# Recognition of a SmpA/OmlA domain protein by a helical minibinder

The target is a lipoprotein SmpA/OmlA domain-containing protein from an unclassified Candidatus Omnitrophota bacterium. Its site combines one face of a helix, several strand residues and a loop with adjacent phenylalanines flanked by charged side chains.

Target sequence, possibly one domain of the protein: MIPLRRKCLLVAAAALFLSGCAKLQHLDQLLTLKDLSEEQERLHQHVKKQDDRFKALLGAVEDKTIGRYADERKILKNFGEPVYREEMAQGNQKFNRWTYRYTTRFFDSPKVYLYLDSSGHLLRWELIGGEHGTIQ

Starting minibinder, 82 residues: DKNEKIIKAIAKILKKIIKALKGKLSEQVKYVQEMLDDVEEAEEKGKIPEKDDFASIKKNLERITGKPGAEYFDYVLQKALQ

Structure prediction before any mutation:
Amino acid sequence: MIPLRRKCLLVAAAALFLSGCAKLQHLDQLLTLKDLSEEQERLHQHVKKQDDRFKALLGAVEDKTIGRYADERKILKNFGEPVYREEMAQGNQKFNRWTYRYTTRFFDSPKVYLYLDSSGHLLRWELIGGEHGTIQ
Amino acid sequence: DKNEKIIKAIAKILKKIIKALKGKLSEQVKYVQEMLDDVEEAEEKGKIPEKDDFASIKKNLERITGKPGAEYFDYVLQKALQ
Repeated sequence: MIPLRRKCLLVAAAALFLSGCAKLQHLDQLLTLKDLSEEQERLHQHVKKQDDRFKALLGAVEDKTIGRYADERKILKNFGEPVYREEMAQGNQKFNRWTYRYTTRFFDSPKVYLYLDSSGHLLRWELIGGEHGTIQ
Repeated sequence: DKNEKIIKAIAKILKKIIKALKGKLSEQVKYVQEMLDDVEEAEEKGKIPEKDDFASIKKNLERITGKPGAEYFDYVLQKALQ
């Protein structure tokens, strides 16, 4: 019979190898299935649109006109979809935090949090990493 | 430490995506390279990635490369976080 220590090592090594190799093996195939030329044209437009909308959001926060966009419908219309949404709780109140950023710059650029209540009304916002990054 | 390993893992994932895209998808390579440059600068500065950083990178990878790149990122990163 195979000793228990040797058997456990073999099983652990095989499990780690199988789970990692399967995902890595398919990346090239997954990425080559896309329509390359059409997506490249749309990509430029999407990146520019997202970055321009984020610049507009930054401007609205910095000049304190963000209150004009006091609900989620207006926020989405003018600034687009956030890159991240998180449901949060403080005590018995639930609210949503929406994260807005540039498309490719995360750690060396400003970030905006918008805080919305469960009805979609803007409660407050934060600017992180801007020239005037203070809590509003 | 664990935070240094996590940011390095993100850089390795982006390098692998770039390698898979290179020669075929020049605009996607450009934007993923910009993300990689940002991550490598953050690594040099000792920045600590947060939960919304992971989500932001995943979402923008989806916008740049489609679901395959975002799912690959999420899978490999989740393994590294365990």

The binder's second and third helices flank target Phe106 and Phe107. Helix 2 also follows the target's helix, while helix 3 reaches its strands. All structures and effects on binding described here are inferred by computation, not observed. Each step makes replacements in the baseline, the best binder so far, and is judged against it.

## Step 1

Glu34→Lys, Ala55→Glu and Asn60→Ser have a positive predicted effect. In helix 3, the smaller Ser60 keeps the hydrogen bond to the target's Thr103 backbone but loses that to Gln50, and position 55 still meets target Tyr84. Lys34 touches target Thr104 without the former hydrogen bond, while binder Asp38 gains packing against target Phe106. These contacts do not readily explain the gain. All three replacements enter the baseline.

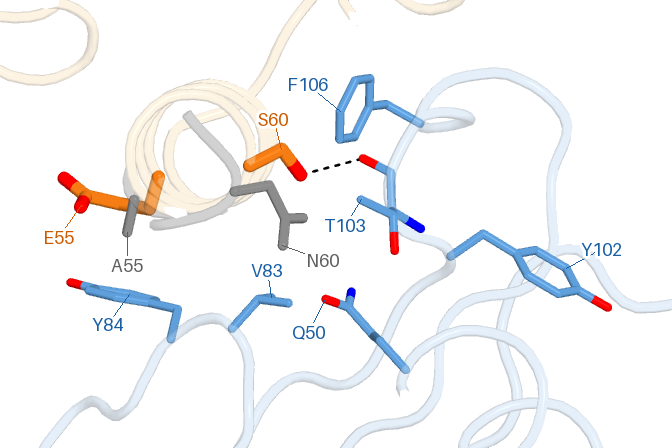
Asn60→Ser and Ala55→Glu, with old side chains gray, new ones orange, and target residues including Gln50, Tyr84 and Thr103 blue. Only one of the repeated predictions is pictured each time, with dashes for its possible hydrogen bonds; some don't hold up in repeat predictions, and the text doesn't count them.

## Step 2

For Ile17→Val, Lys47→Arg and Asp52→Gln, the predicted effect is strongly negative. Asp52, in helix 3, forms a salt bridge with target Lys111 and a hydrogen bond with target Tyr113; neutral glutamine merely rests against the tyrosine. Arg47 preserves the bridge to target Asp108 and Val17 stays peripheral, making the lost carboxylate the likeliest cause. The baseline stands.

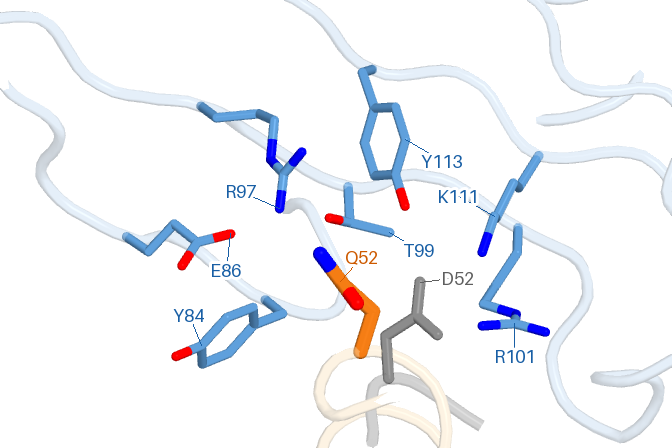
Asp52→Gln beside target Arg101, Lys111 and Tyr113.

## Step 3

Lys24→Arg, Gln28→Arg and Ile57→Lys give a strongly negative predicted effect and are dropped. No reliable bound arrangement emerges. In the baseline, Gln28 bonds to the backbone of target Leu36, and Ile57 lies against target Phe106 and Phe107. Burying a lysine beside those rings is plausibly costly, although its effect is not isolated.

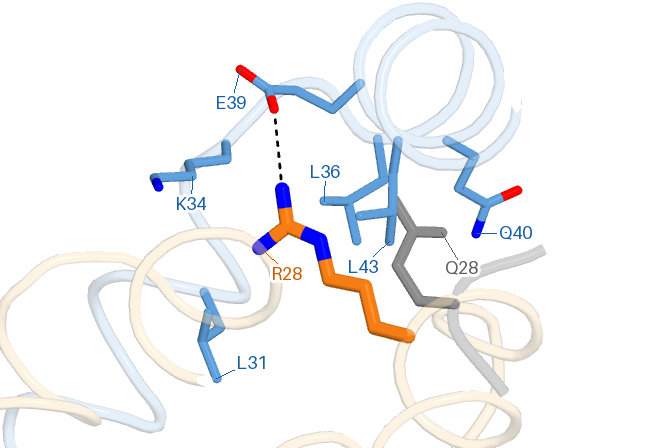
Gln28→Arg near target Leu36, Gln40 and Leu43.

## Step 4

With Ala20→Asn, Leu25→Val and Tyr31→Phe, the predicted effect is negative. Phe31 retains the ring's contacts along helix 2 but lacks the hydroxyl that bonds to target His44. The shorter Val25, in a loop, only grazes target Leu36, and position 20 leaves target Asp28. Each loss may contribute, and none of the replacements is kept.

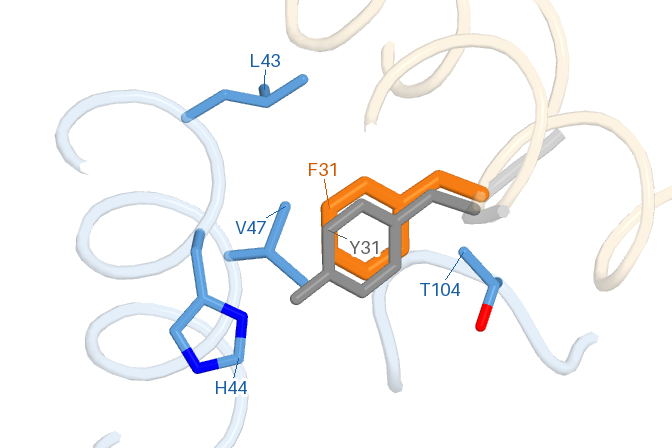
Tyr31→Phe among target Leu43, His44, Val47 and Thr104.

## Step 5

The predicted effect of Glu27→Asp, Tyr31→Phe, Asp53→Asn and Ser56→Ala is negative. The binder shifts, and Asp27 takes over hydrogen bonding to target His44. In helix 3, Asp53's salt bridge and Ser56's hydrogen bond to target Arg101 disappear. Binder Asp52 picks up that arginine, apparently without compensating fully. The baseline is unchanged.

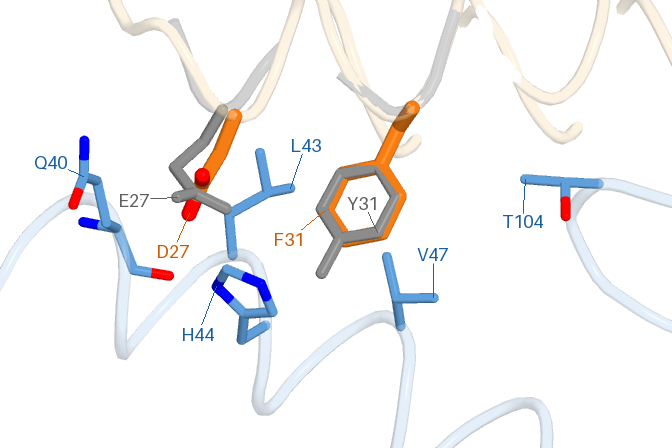
Tyr31→Phe and Glu27→Asp near target Gln40 and His44, with the old binder superimposed on the new pose.

## Step 6

Combining Glu27→Asp, Tyr31→Phe, Lys45→Arg and Ser56→Arg has a strongly negative predicted effect, and the set is discarded. The binder cannot be placed with confidence. The first two replacements allowed a placement in step 5, so suspicion falls on the arginines, especially Arg56, which would put bulk and like charge where a small serine bonds to target Arg101.

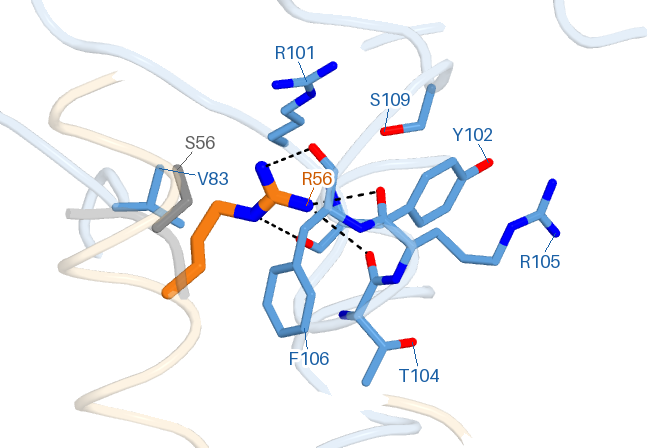
Ser56→Arg beside target Val83, Arg101 and Phe106.

## Step 7

Ile17→Lys, Ala42→Val, Ile64→Ala and Tyr75→Ile are strongly negative in predicted effect. The modelled complex is too uncertain to read. In the baseline, Ala42 adjoins target Phe107 and Ile64 meets target Leu43, so valine might crowd one contact while alanine empties the other. Lys17 could also disturb the binder's fold. Nothing is carried forward.

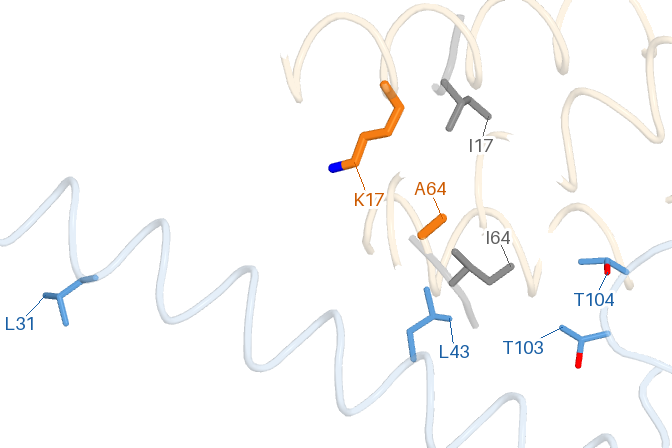
Ile64→Ala and Ile17→Lys with target Leu31, Leu43 and Thr103.

## Step 8

For Glu55→Tyr, Ile57→Tyr, Thr65→Trp and Tyr72→Ile, the prediction is strongly negative. Tyr55 and Tyr57 keep their predecessors' aromatic partners, but Ile72, in helix 4, loses target Leu27. The binder moves, separating its Met35 from target Phe106 and its Arg63 from target Gln50. Added bulk along helix 3 may drive this movement. The baseline remains.

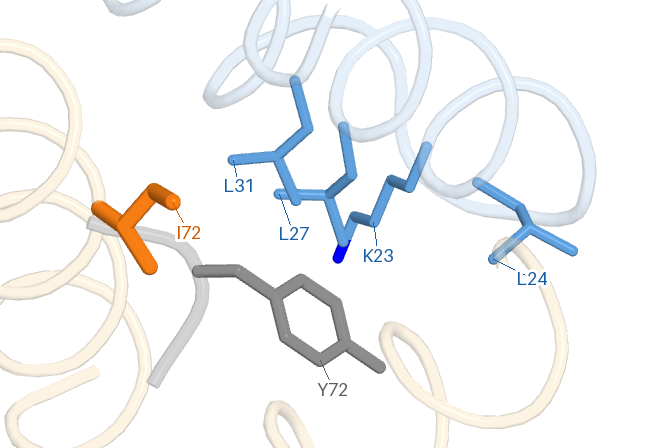
Tyr72→Ile near target Leu24 and Leu27.

## Step 9

Lys47→Glu, Ser56→Thr and Tyr75→Gln produce a strongly negative predicted effect and are not adopted. Charge reversal at loop position 47 removes a salt bridge to target Asp108. Thr56 still has a hydroxyl but no longer bonds to target Arg101, and Gln75 loses target Lys23 and Leu24. Poorer polar pairing around the target's loop is one plausible cause.

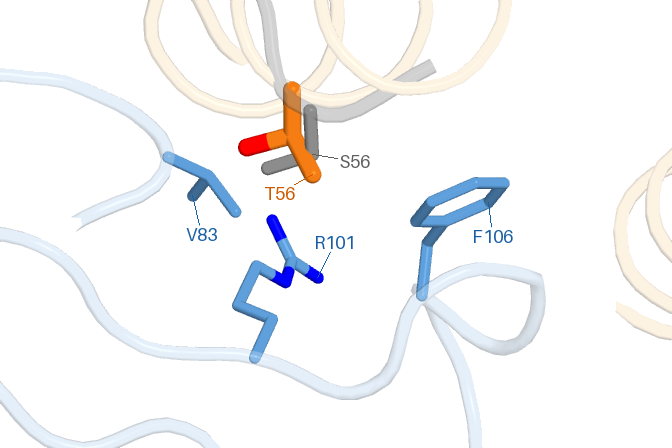
Ser56→Thr with target Val83, Arg101 and Phe106.

## Step 10

The predicted effect of Ala20→Asp, Ala42→Lys and Arg63→Trp is strongly negative. Trp63 trades a hydrogen bond to target Gln50 for packing against that residue, His46 and Val83. Asp20 loses contact with the like-charged target Asp28, and the binder shifts. A new bridge from Lys42 to target Asp108 seems insufficient compensation. The baseline holds.

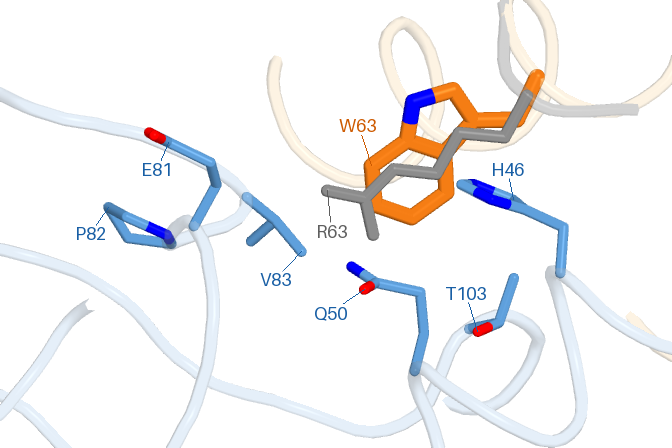
Arg63→Trp among target His46, Gln50 and Val83.

## Step 11

With Leu21→Phe, Ser26→Leu, Tyr31→Glu and Glu55→Pro, the predicted effect is strongly negative. Tyr31 nestles among target Leu43, His44, Val47 and Thr104, a partly nonpolar patch that glutamate hardly engages. Pro55 still meets target Tyr84 but may strain helix 3. Although Phe21 makes firmer contact with target Leu31, the set is rejected.

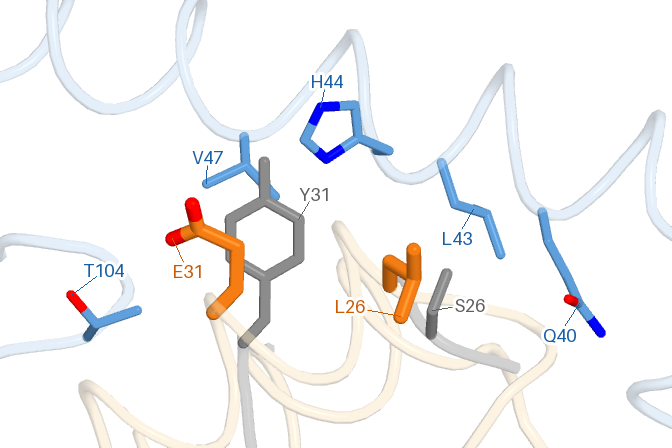
Tyr31→Glu and Ser26→Leu near target Gln40, His44 and Val47.

## Step 12

Glu27→Asp, Tyr31→His and Val39→Ile, all in helix 2, have a strongly negative predicted effect. In the shifted complex, His31 retains only target Val47, and Asp27 leaves target Gln40. Closer contact between Ile39 and target Phe107 apparently cannot offset the smaller ring's losses and the other changes. The baseline stays.

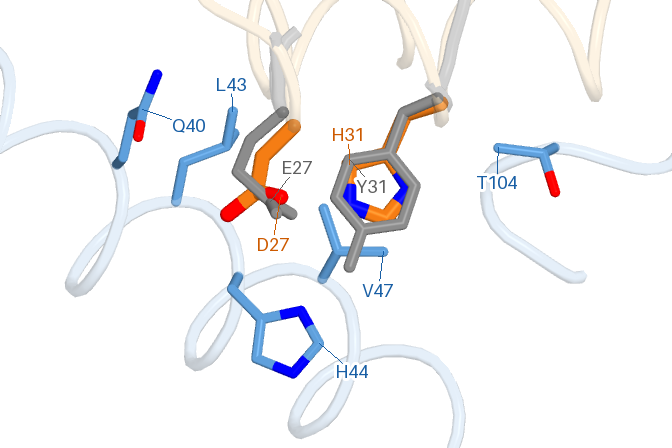
Tyr31→His and Glu27→Asp beside target Gln40, His44 and Val47.

## Step 13

For Glu27→Ile, Asp52→Ser, Glu55→Ser and Arg63→Leu, the predicted effect is negative, so none is retained. Ser52 touches target Tyr84 but forfeits the polar links to Lys111 and Tyr113. Leu63 exchanges the bond to target Gln50 for contact with Leu43 and His46. These losses probably outweigh Ile27's added contact with target His44.

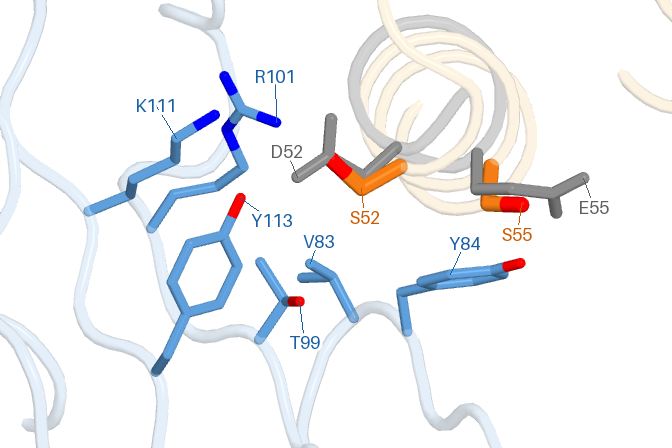
Asp52→Ser and Glu55→Ser with target Tyr84, Lys111 and Tyr113.

## Step 14

Ile7→Leu, Ser26→Pro, Glu27→Ile and Glu41→Lys give a positive predicted effect. Leu7 and Ile27 maintain contact with target Phe107 and Gln40, respectively. Lys41 brushes target Asp108, where positive charge may suit, and proline may stabilize the start of helix 2. Elsewhere, binder Asp38 gains a bond to the target's Asp108 backbone, while binder Asp52 and Asp53 gain bridges to target Arg101 and Lys111, respectively. No single replacement can be credited; all four join the baseline.

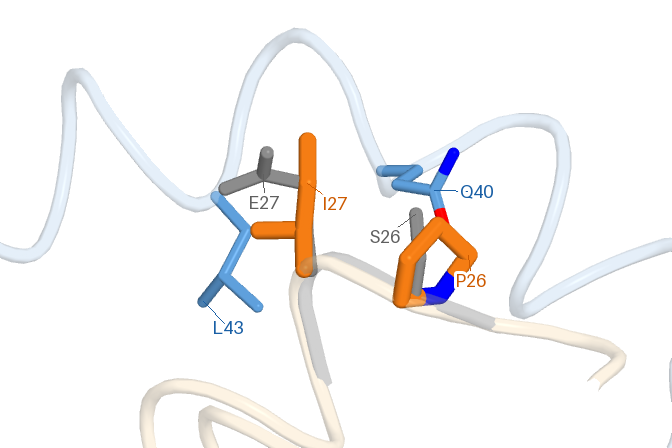
Glu27→Ile and Ser26→Pro near target Gln40 and Leu43.

## Step 15

The predicted effect of Lys24→Ala, Pro26→Arg, Glu55→Asp and Ile57→Gly is strongly negative. No dependable complex results. Glycine removes the side chain lying against target Phe106 and Phe107 and may loosen helix 3, a likelier cause than changes at the peripheral binder positions 24 and 26. The baseline is kept.

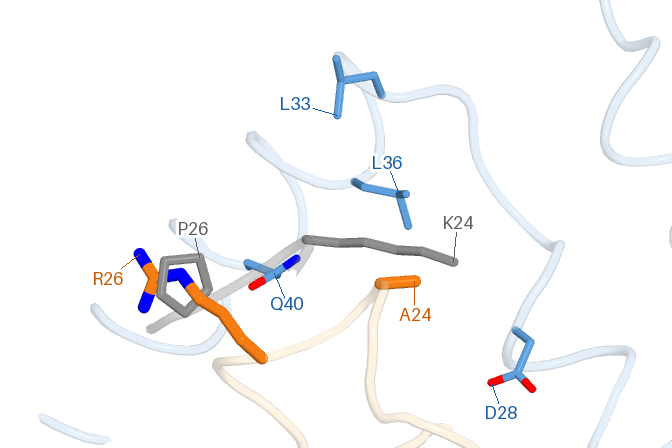
Lys24→Ala and Pro26→Arg near target Asp28, Leu36 and Gln40.

## Step 16

With Ile17→Val, Leu21→Ile, Leu25→Gly and Glu55→Lys, the predicted effect is roughly neutral. Gly25 largely releases target Leu36, but binder Ile21 and Lys24 now reach it, perhaps compensating. Lys55 meets target Tyr84 as glutamate does, suggesting that this contact needs no particular charge. The baseline is not replaced.

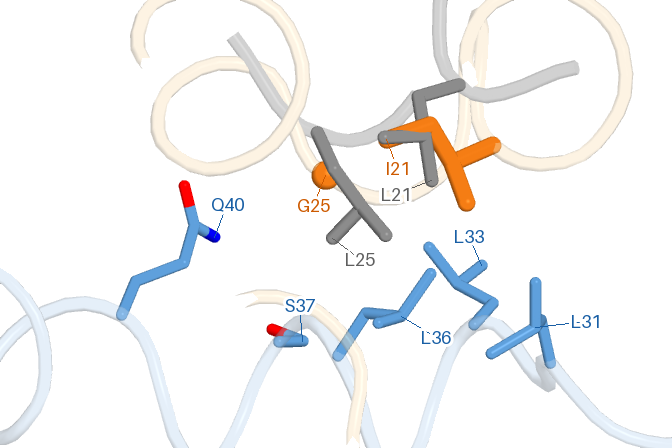
Leu25→Gly and Leu21→Ile beside target Leu31 and Leu36.

## Step 17

Met35→Leu, Ser60→Gln and Arg63→Lys have a strongly negative predicted effect and are set aside. Leu35 preserves contact with target Thr104 and Phe106. However, Gln60 loses the bond to the target's Thr103 backbone, and Lys63 the bond to target Gln50. Side-chain length and bonding geometry appear to matter here beyond polarity or charge.

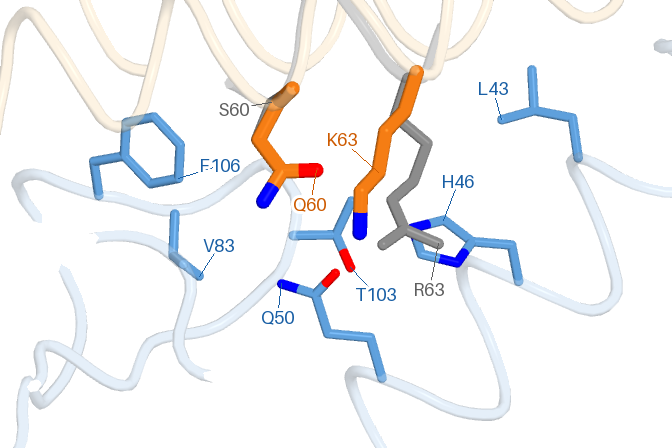
Ser60→Gln and Arg63→Lys with target His46, Gln50 and Thr103.

## Step 18

For Asp52→Glu, Glu55→Lys and Ser60→Gln, the prediction is negative. The longer Glu52 keeps its bridges to target Arg101 and Lys111 but loses Tyr113. Gln60 again fails to bond to target Thr103, and binder Ser56 loses its bond to target Arg101. Charge pairing alone seems insufficient, and the baseline stands.

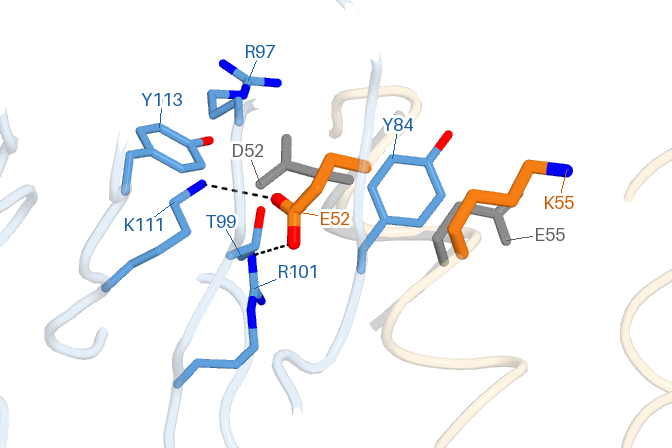
Asp52→Glu and Glu55→Lys near target Tyr84, Arg101, Lys111 and Tyr113.

## Step 19

Lys34→Glu, Asp38→Gln and Tyr72→His yield a negative predicted effect and are not kept. Asp38, in helix 2, accepts hydrogen bonds from the backbone of target Phe106, Phe107 and Asp108. Gln38 bonds to the backbone at target Thr104 and Phe106, and the binder shifts. Glu34 regains its bond to target Thr104, and position 72 remains off the interface, so the loop probably prefers the compact carboxylate.

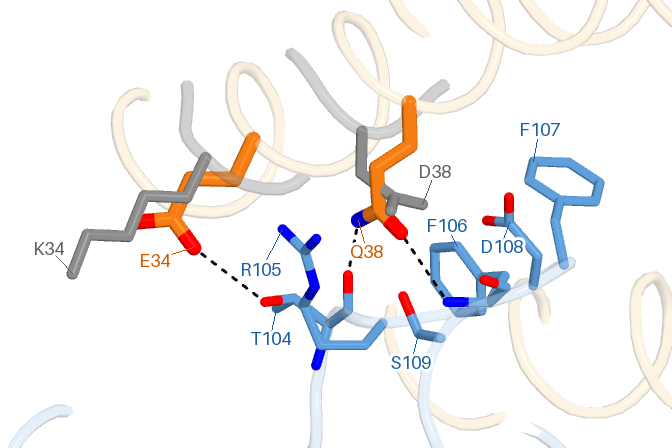
Asp38→Gln and Lys34→Glu along the target loop from Thr104 to Ser109.

## The resulting design

The best design comes from step 14 and includes the replacements of step 1. Relative to the start, the predicted effect is strongly positive, and the interface is modelled with confidence.

Final sequence: DKNEKILKAIAKILKKIIKALKGKLPIQVKYVQKMLDDVEKAEEKGKIPEKDDFESIKKSLERITGKPGAEYFDYVLQKALQ

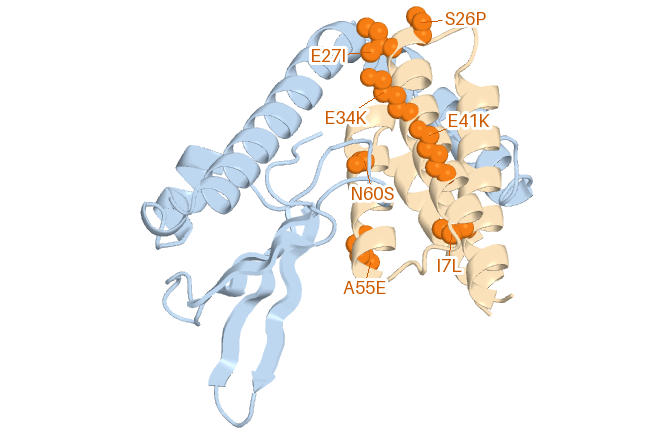
The final complex, with the target pale blue, the binder pale orange and side chains that differ from the start as orange spheres.

## What the target asks of a binder

Because replacements come in groups, individual preferences remain inferences. The predictions favor a nonpolar surround for target Phe106 and Phe107, including binder Met35, Val39, Ala42 and Ile57. Along the target's helix, they favor binder Tyr31 for its ring and hydroxyl, with Arg63 reaching target Gln50.

Short polar side chains appear to supply the precision: binder Asp38 for the target loop's backbone, Asp52 and Asp53 for target Arg101 and Lys111, Ser56 for target Arg101, and Ser60 for the backbone of target Thr103. Binder position 55 and the region around position 25 seem more adaptable.

The predictions disfavor charge, a bulky ring or glycine at binder position 57, larger side chains at 56 and 60, neutralizing the interface aspartates, and trading well-placed hydrogen bonds for extra packing.